# Tuning a minibinder against a DUF3870 protein

The target was a DUF3870 domain-containing protein from Bacillota: MRKVRDFGGDTVYFVSYAKLPSDISATYVHKVVGVGFLINVKTGIIEDVMVTLISDLCKDFLSYLIIGHNIENDGIDGIIEKIESRFFGYSQKAVIVATKGVYKRYLKWKEENQKY

The starting design was a helical minibinder of 69 residues: SPEEERLADSLVDYLLDQAAYHQRQGGTAGLLGAQLAIASINESLYDPDQRLSKAELIQVVEDFKRRYQ

Modelled complex:
Amino acid sequence: MRKVRDFGGDTVYFVSYAKLPSDISATYVHKVVGVGFLINVKTGIIEDVMVTLISDLCKDFLSYLIIGHNIENDGIDGIIEKIESRFFGYSQKAVIVATKGVYKRYLKWKEENQKY
Amino acid sequence: SPEEERLADSLVDYLLDQAAYHQRQGGTAGLLGAQLAIASINESLYDPDQRLSKAELIQVVEDFKRRYQ
């Protein structure tokens, strides 16, 4: 039985996608990585992170680097620098591109919903 | 450019709606196609070696429509 998580009314989910390297000989199953943030839109704090990588260790480590960051006050550059310096492998660039995509979705949401 | 960013944003909005539609219909190929199209737009925006013109950005979406609508 799955549990339904209780989120505050100010929590919003943003997702975006990037391509994995084209020289991978695997099936289409691993062509794309998704990155998602749960953001409190009143504070700008990232409360949780989703990545579509298979490894639980990769997911846990990326979450460790990202959760708690204030995307409103500090933008995305601090997160990008952490990924660049601490998360190596063939998926690094794709994670960075998708993360920038998520940030763009957040910024667009703010522009359209500033009355919060 | 700001115009290119606004176009890309609109195309991503459309593709996110399409991803949700295909997910509801159980269309795995359409879902992945929408995700790949979004990824191509993001690559154009955030990888300087992969920049697409406005016409090429539109073509990414038109190719998606042709294949999955």

The binding site had two parts. Target strands supplied V15, S16, Y17, A18, K19 and V32, with H30 on a nearby loop. A helical stretch supplied V97 and G101 amid the positively charged K93, K100, K104, R105 and K108. The binder's first helix presented acidic side chains to this basic stretch, while its second ran along the strands and reached target V97.

All structures and binding effects here were predicted by scoring modelled interfaces, and none was measured.

## 1. D9W

Binder D9, on the first helix, lay against target K104 and formed a salt bridge with it. With tryptophan there, predicted affinity fell sharply from the start. The variant had no reliable pose, but a likely cost was trading a charge pair for a bulky neutral ring.

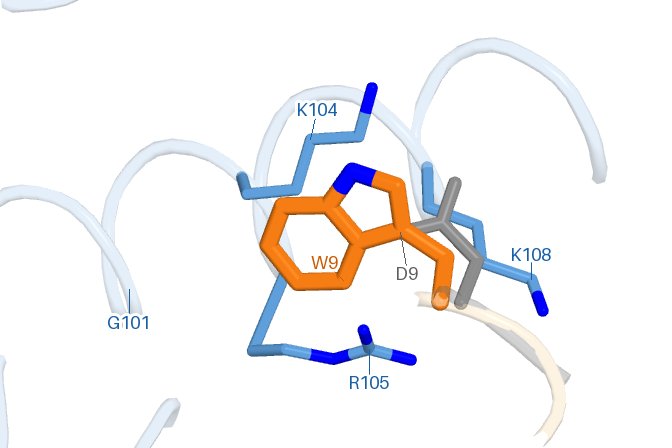
D9W overlaid on the earlier pose, with the old side chain gray, the new one orange, and target G101, K104, R105 and K108 blue. In every panel, a dashed line is a polar contact in that particular model; only those that persist from model to model count as bonds in the text.

## 2. D13V

One turn along, valine replaced binder D13, which formed salt bridges with target R105 and K108 but also sat near the like-charged target E112. The variant ranked far worse than the start, and its placement was uncertain. Losing the salt bridges probably outweighed any relief from repulsion.

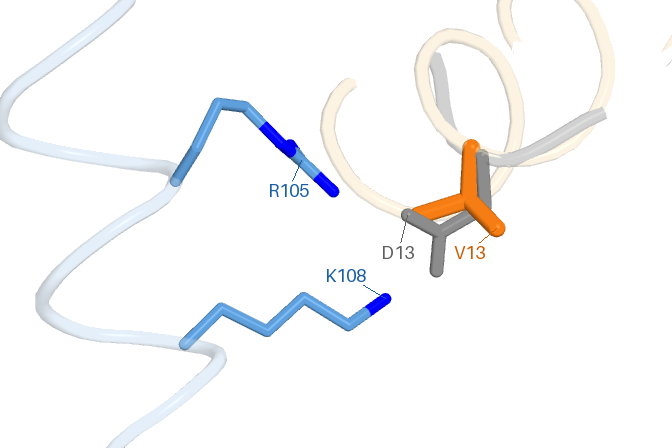
D13V laid onto the earlier pose beside target R105 and K108.

## 3. D13E and N42D

This step lengthened binder D13, the partner of target R105 and K108, and put an acid at binder N42, which hydrogen-bonded to target S16 and the backbone of Y17. The pair was expected to make a much weaker binder, with no trustworthy pose. Glutamate may have misplaced the charge, and aspartate lacks asparagine's hydrogen-bond donor, so either could have been responsible.

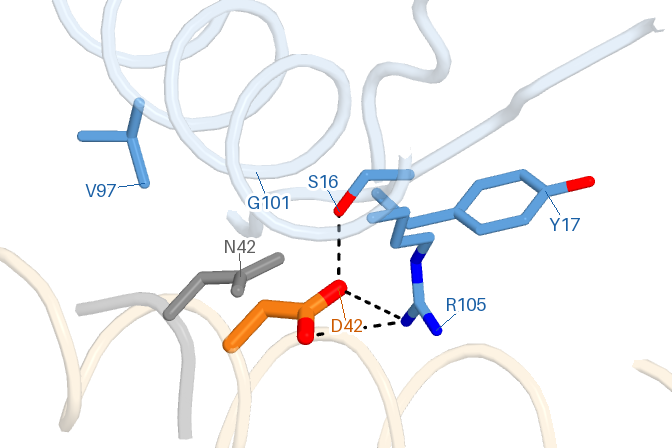
N42D with target S16, Y17, V97, G101 and R105.

## 4. Q35L and Y46T

On the second helix, binder Q35 rested on target Y17, and binder Y46 on target V97 and K100. Substituting leucine and threonine, respectively, greatly decreased predicted affinity. No dependable interface emerged. Threonine may have been too short to cover the tyrosine's patch, though its effect could not be separated from that of Q35L.

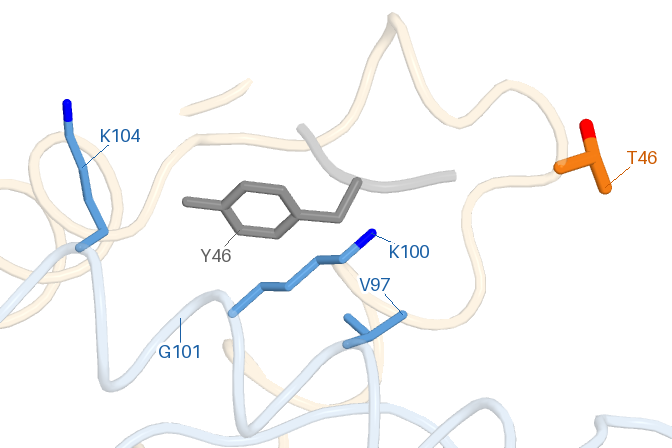
Y46T on the earlier pose, with target V97, K100, G101 and K104.

## 5. Y14F and Y46D

Binder Y14, which had no consistent target contact, lost its hydroxyl, while binder Y46, over target V97 and K100, became aspartate. The result was far inferior to the start by the score and could not be placed reliably. Despite the nearby lysines, a small acid was plausibly a poor cover for a valine, although Y14F may also have contributed.

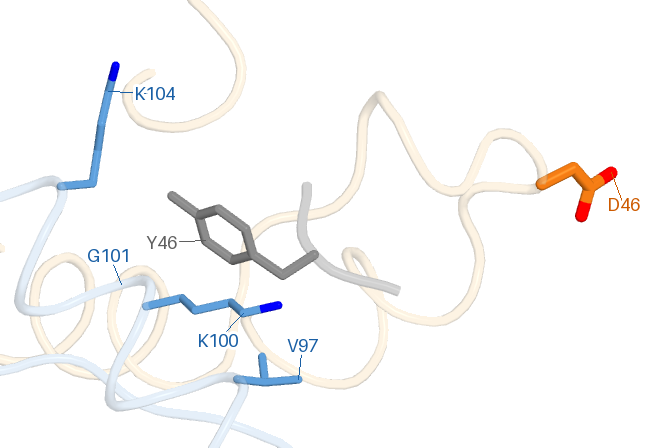
Y46D superimposed on the earlier pose near target V97, K100, G101 and K104.

## 6. S10W and L16F

Two first-helix residues became aromatic. Binder S10 had only grazed target K108, and binder L16 had just reached target V15, Y17 and R105. Predicted affinity rose, and this variant became the running best.

Binder F16 nestled against target V15, S16, Y17 and R105, whereas W10 found no lasting partner. Elsewhere, binder Q35 gained a hydrogen bond to target Y17, while binder V12 and A39 lost their packing against target R105 and K19, respectively. The contacts suggested that phenylalanine filled underused space, but neither substitution was tested alone.

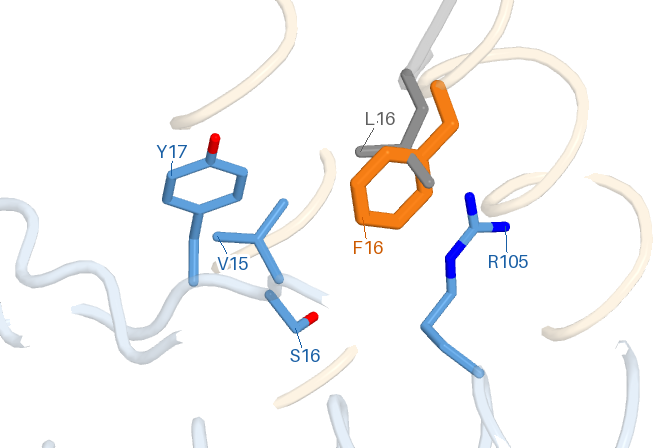
L16F with target V15, S16, Y17 and R105.

## 7. F16M

Methionine replaced the new binder F16 in its seat against target V15, S16, Y17 and R105. The variant ranked about the same, so F16 stayed. Methionine kept these contacts except V15, and binder Q35 lost its hydrogen bond to target Y17. A long, flexible hydrophobic side chain apparently served about as well as a ring.

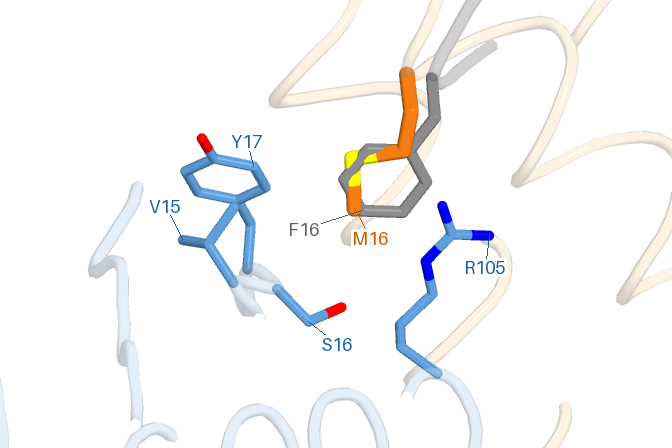
F16M beside target V15, S16, Y17 and R105.

## 8. D13Q and N42I

Binder D13, paired with target R105 and K108, became glutamine, and binder N42, hydrogen-bonded to target S16 and Y17, became isoleucine. Predicted affinity fell far below that of the running best, and the pose was unresolved. Glutamine carries no charge and isoleucine's side chain cannot hydrogen-bond, so either loss could explain the result.

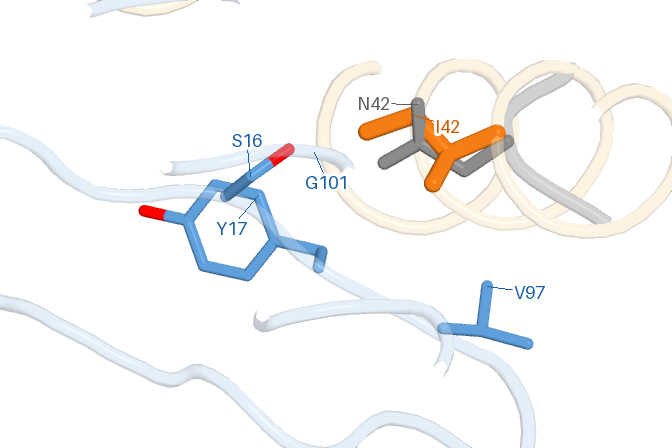
N42I laid onto the earlier pose with target S16, Y17, V97 and G101.

## 9. A39L and S40E

Both substitutions enlarged residues facing the strands: binder A39 sat against target Y17 and A18, and binder S40 hydrogen-bonded to target K19. This variant ranked much worse and had no convincing pose. Leucine may have crowded a close-fitting spot, or glutamate may have fitted poorly despite its complementary charge.

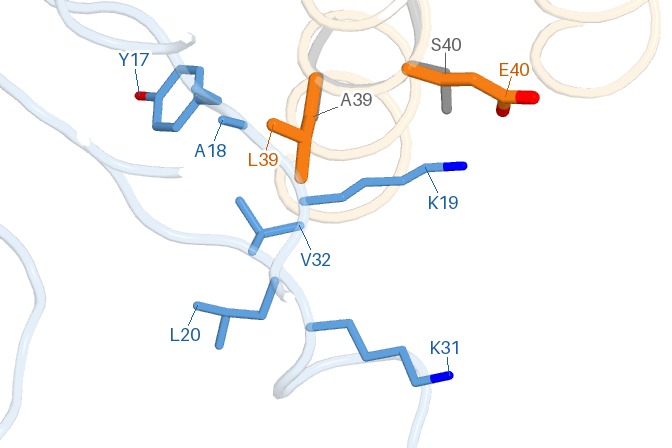
A39L and S40E on the earlier pose, with target Y17, A18, K19, L20, K31 and V32.

## 10. I38V

Binder I38, which leaned on target Y17, was shortened by one carbon. Predicted affinity was essentially unchanged, and the running best kept isoleucine. Valine still reached the tyrosine, suggesting that the extra carbon added little.

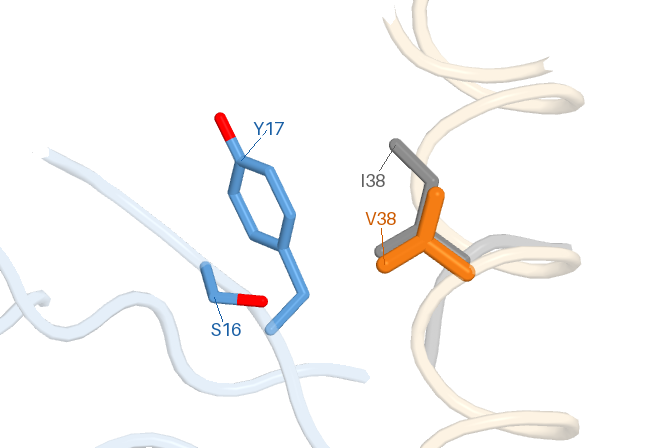
I38V next to target S16 and Y17.

## 11. Y46L and D47E

In the running best, binder Y46 covered target V97, K100 and G101, and the binder's loop residue D47 lay against target K93 in a salt bridge. With leucine and glutamate in their places, the design was expected to bind far more weakly. Its contacts could not be established. Reduced coverage, a displaced charge or both may have been the cause.

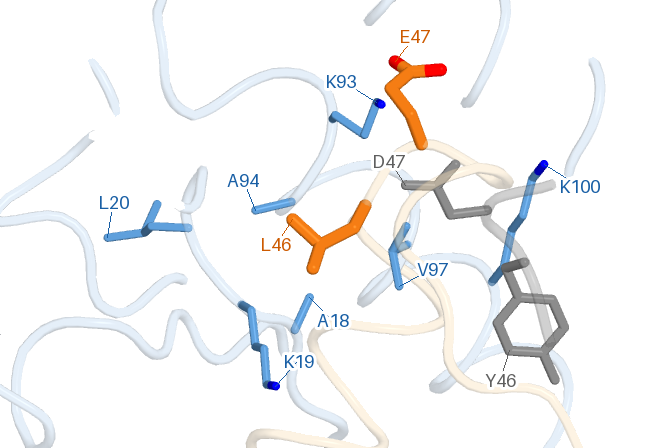
Y46L and D47E overlaid on the earlier pose with target A18, K19, L20, K93, A94, V97 and K100.

## 12. S40T and K54M

Binder S40, hydrogen-bonded to target K19, became threonine, and binder K54, on the third helix with no persistent target contact, became methionine. The variant was superior by the score, and both substitutions were carried forward.

Binder T40 now packed against target K19, while M54 remained without a steady partner. Threonine keeps a hydroxyl and adds a methyl group, which may have suited the lysine's hydrocarbon stem. An indirect contribution from K54M remained possible.

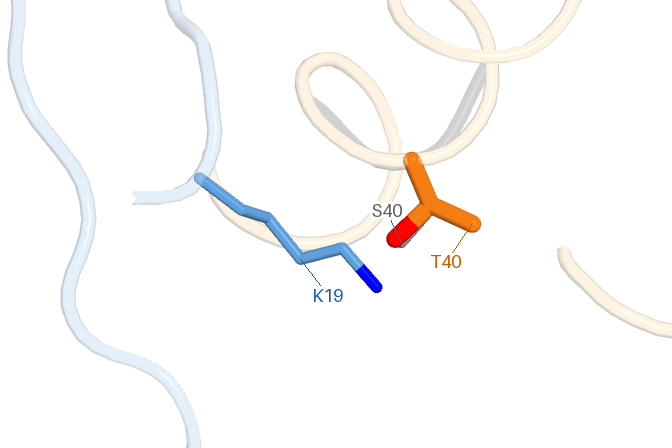
S40T beside target K19.

## 13. E43K

This substitution reversed the charge of binder E43, which rested against target K19. Predicted affinity decreased steeply, and no reliable pose was found. The new lysine was probably repelled by K19 and the generally positive site.

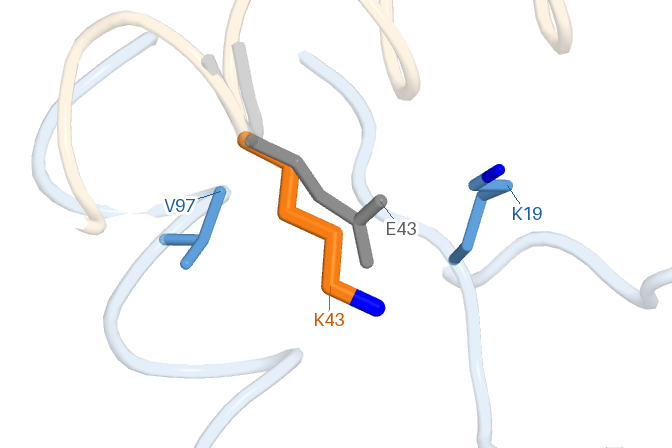
E43K placed on the earlier pose near target K19 and V97.

## 14. Y46I

Here binder Y46, lying across target V97, K100 and G101, was changed alone. The isoleucine variant ranked far worse than the running best. It still touched V97 and K100 but no longer G101, and binder E43 lost its packing against target K19. Together with the earlier substitutions here, this suggested that the patch needed tyrosine's breadth and reach, beyond simple hydrophobicity.

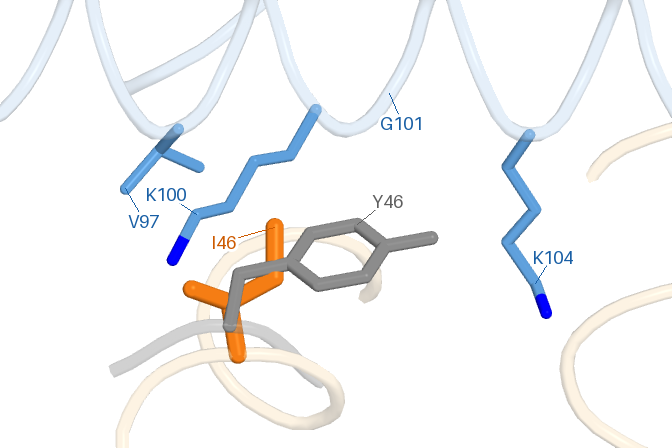
Y46I with target V97, K100, G101 and K104.

## 15. E43G

Glycine removed the side chain of binder E43, which lay against target K19 in the running best. Predicted affinity increased, and the substitution was kept. G43 only brushed target V97, so the contacts did not explain the gain. Perhaps a long side chain of either charge was awkward in this space.

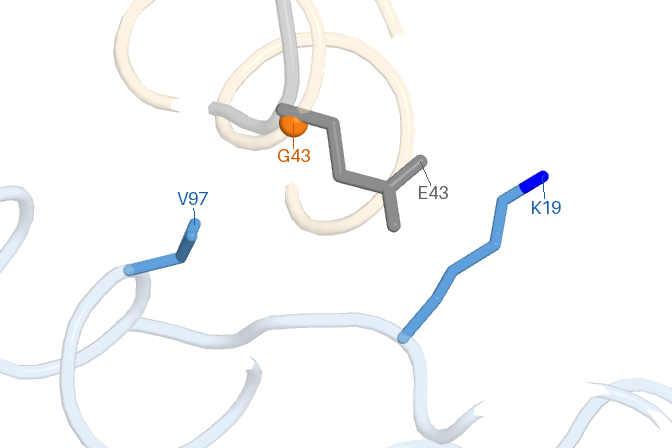
E43G near target K19 and V97.

## 16. L36M

Methionine replaced binder L36, which contacted target K19 and V32. The two designs were about level by the score, so leucine remained. Methionine kept those partners and also reached target H30, but the added contact may have been offset by the cost of ordering a more flexible side chain.

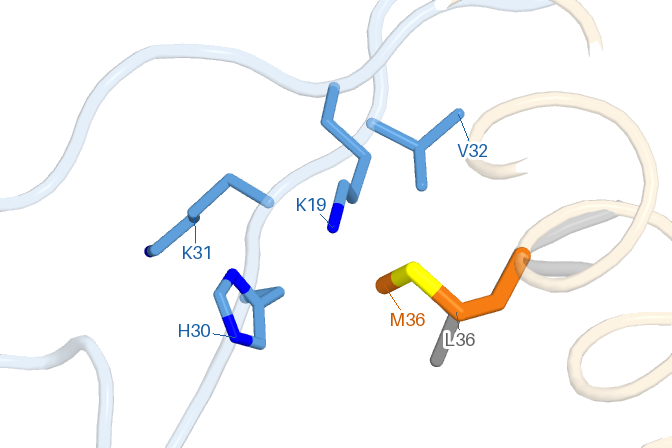
L36M with target K19, H30, K31 and V32.

## The final design and what the target wants

The best design overall came from step 15: SPEEERLADWLVDYLFDQAAYHQRQGGTAGLLGAQLAIATINGSLYDPDQRLSMAELIQVVEDFKRRYQ

It carried S10W, L16F, S40T, E43G and K54M, ranked far better than the start, and had a confidently predicted interface.

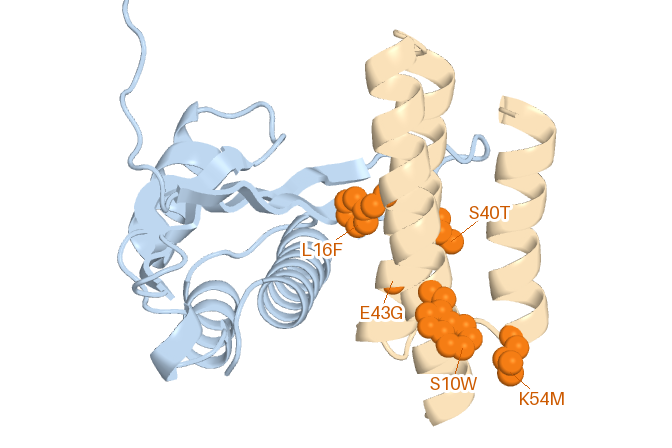
The whole final complex, with the target pale blue, the binder pale orange and side chains that differ from the start as orange spheres.

Along the target's basic helix, the predictions favored keeping the binder's aspartates: D9 facing target K104, D13 facing R105 and K108, and, less certainly, D47 beside K93. They also favored the broad ring of binder Y46 over target V97, K100 and G101.

Along the strands, they favored a large hydrophobic residue at binder position 16, either phenylalanine or methionine. The best design held binder Q35 and N42 as hydrogen-bonding amides around target S16 and Y17, with compact binder residues nearby: alanine at 39, threonine at 40 and glycine at 43. Binder position 36 accepted leucine or methionine, and 38 isoleucine or valine.

The predictions argued most directly against hydrophobic replacements for binder D9 or D13, a smaller side chain at 46, and lysine at 43. Replacing binder N42 or enlarging A39 also looked risky, though that evidence came only from paired substitutions.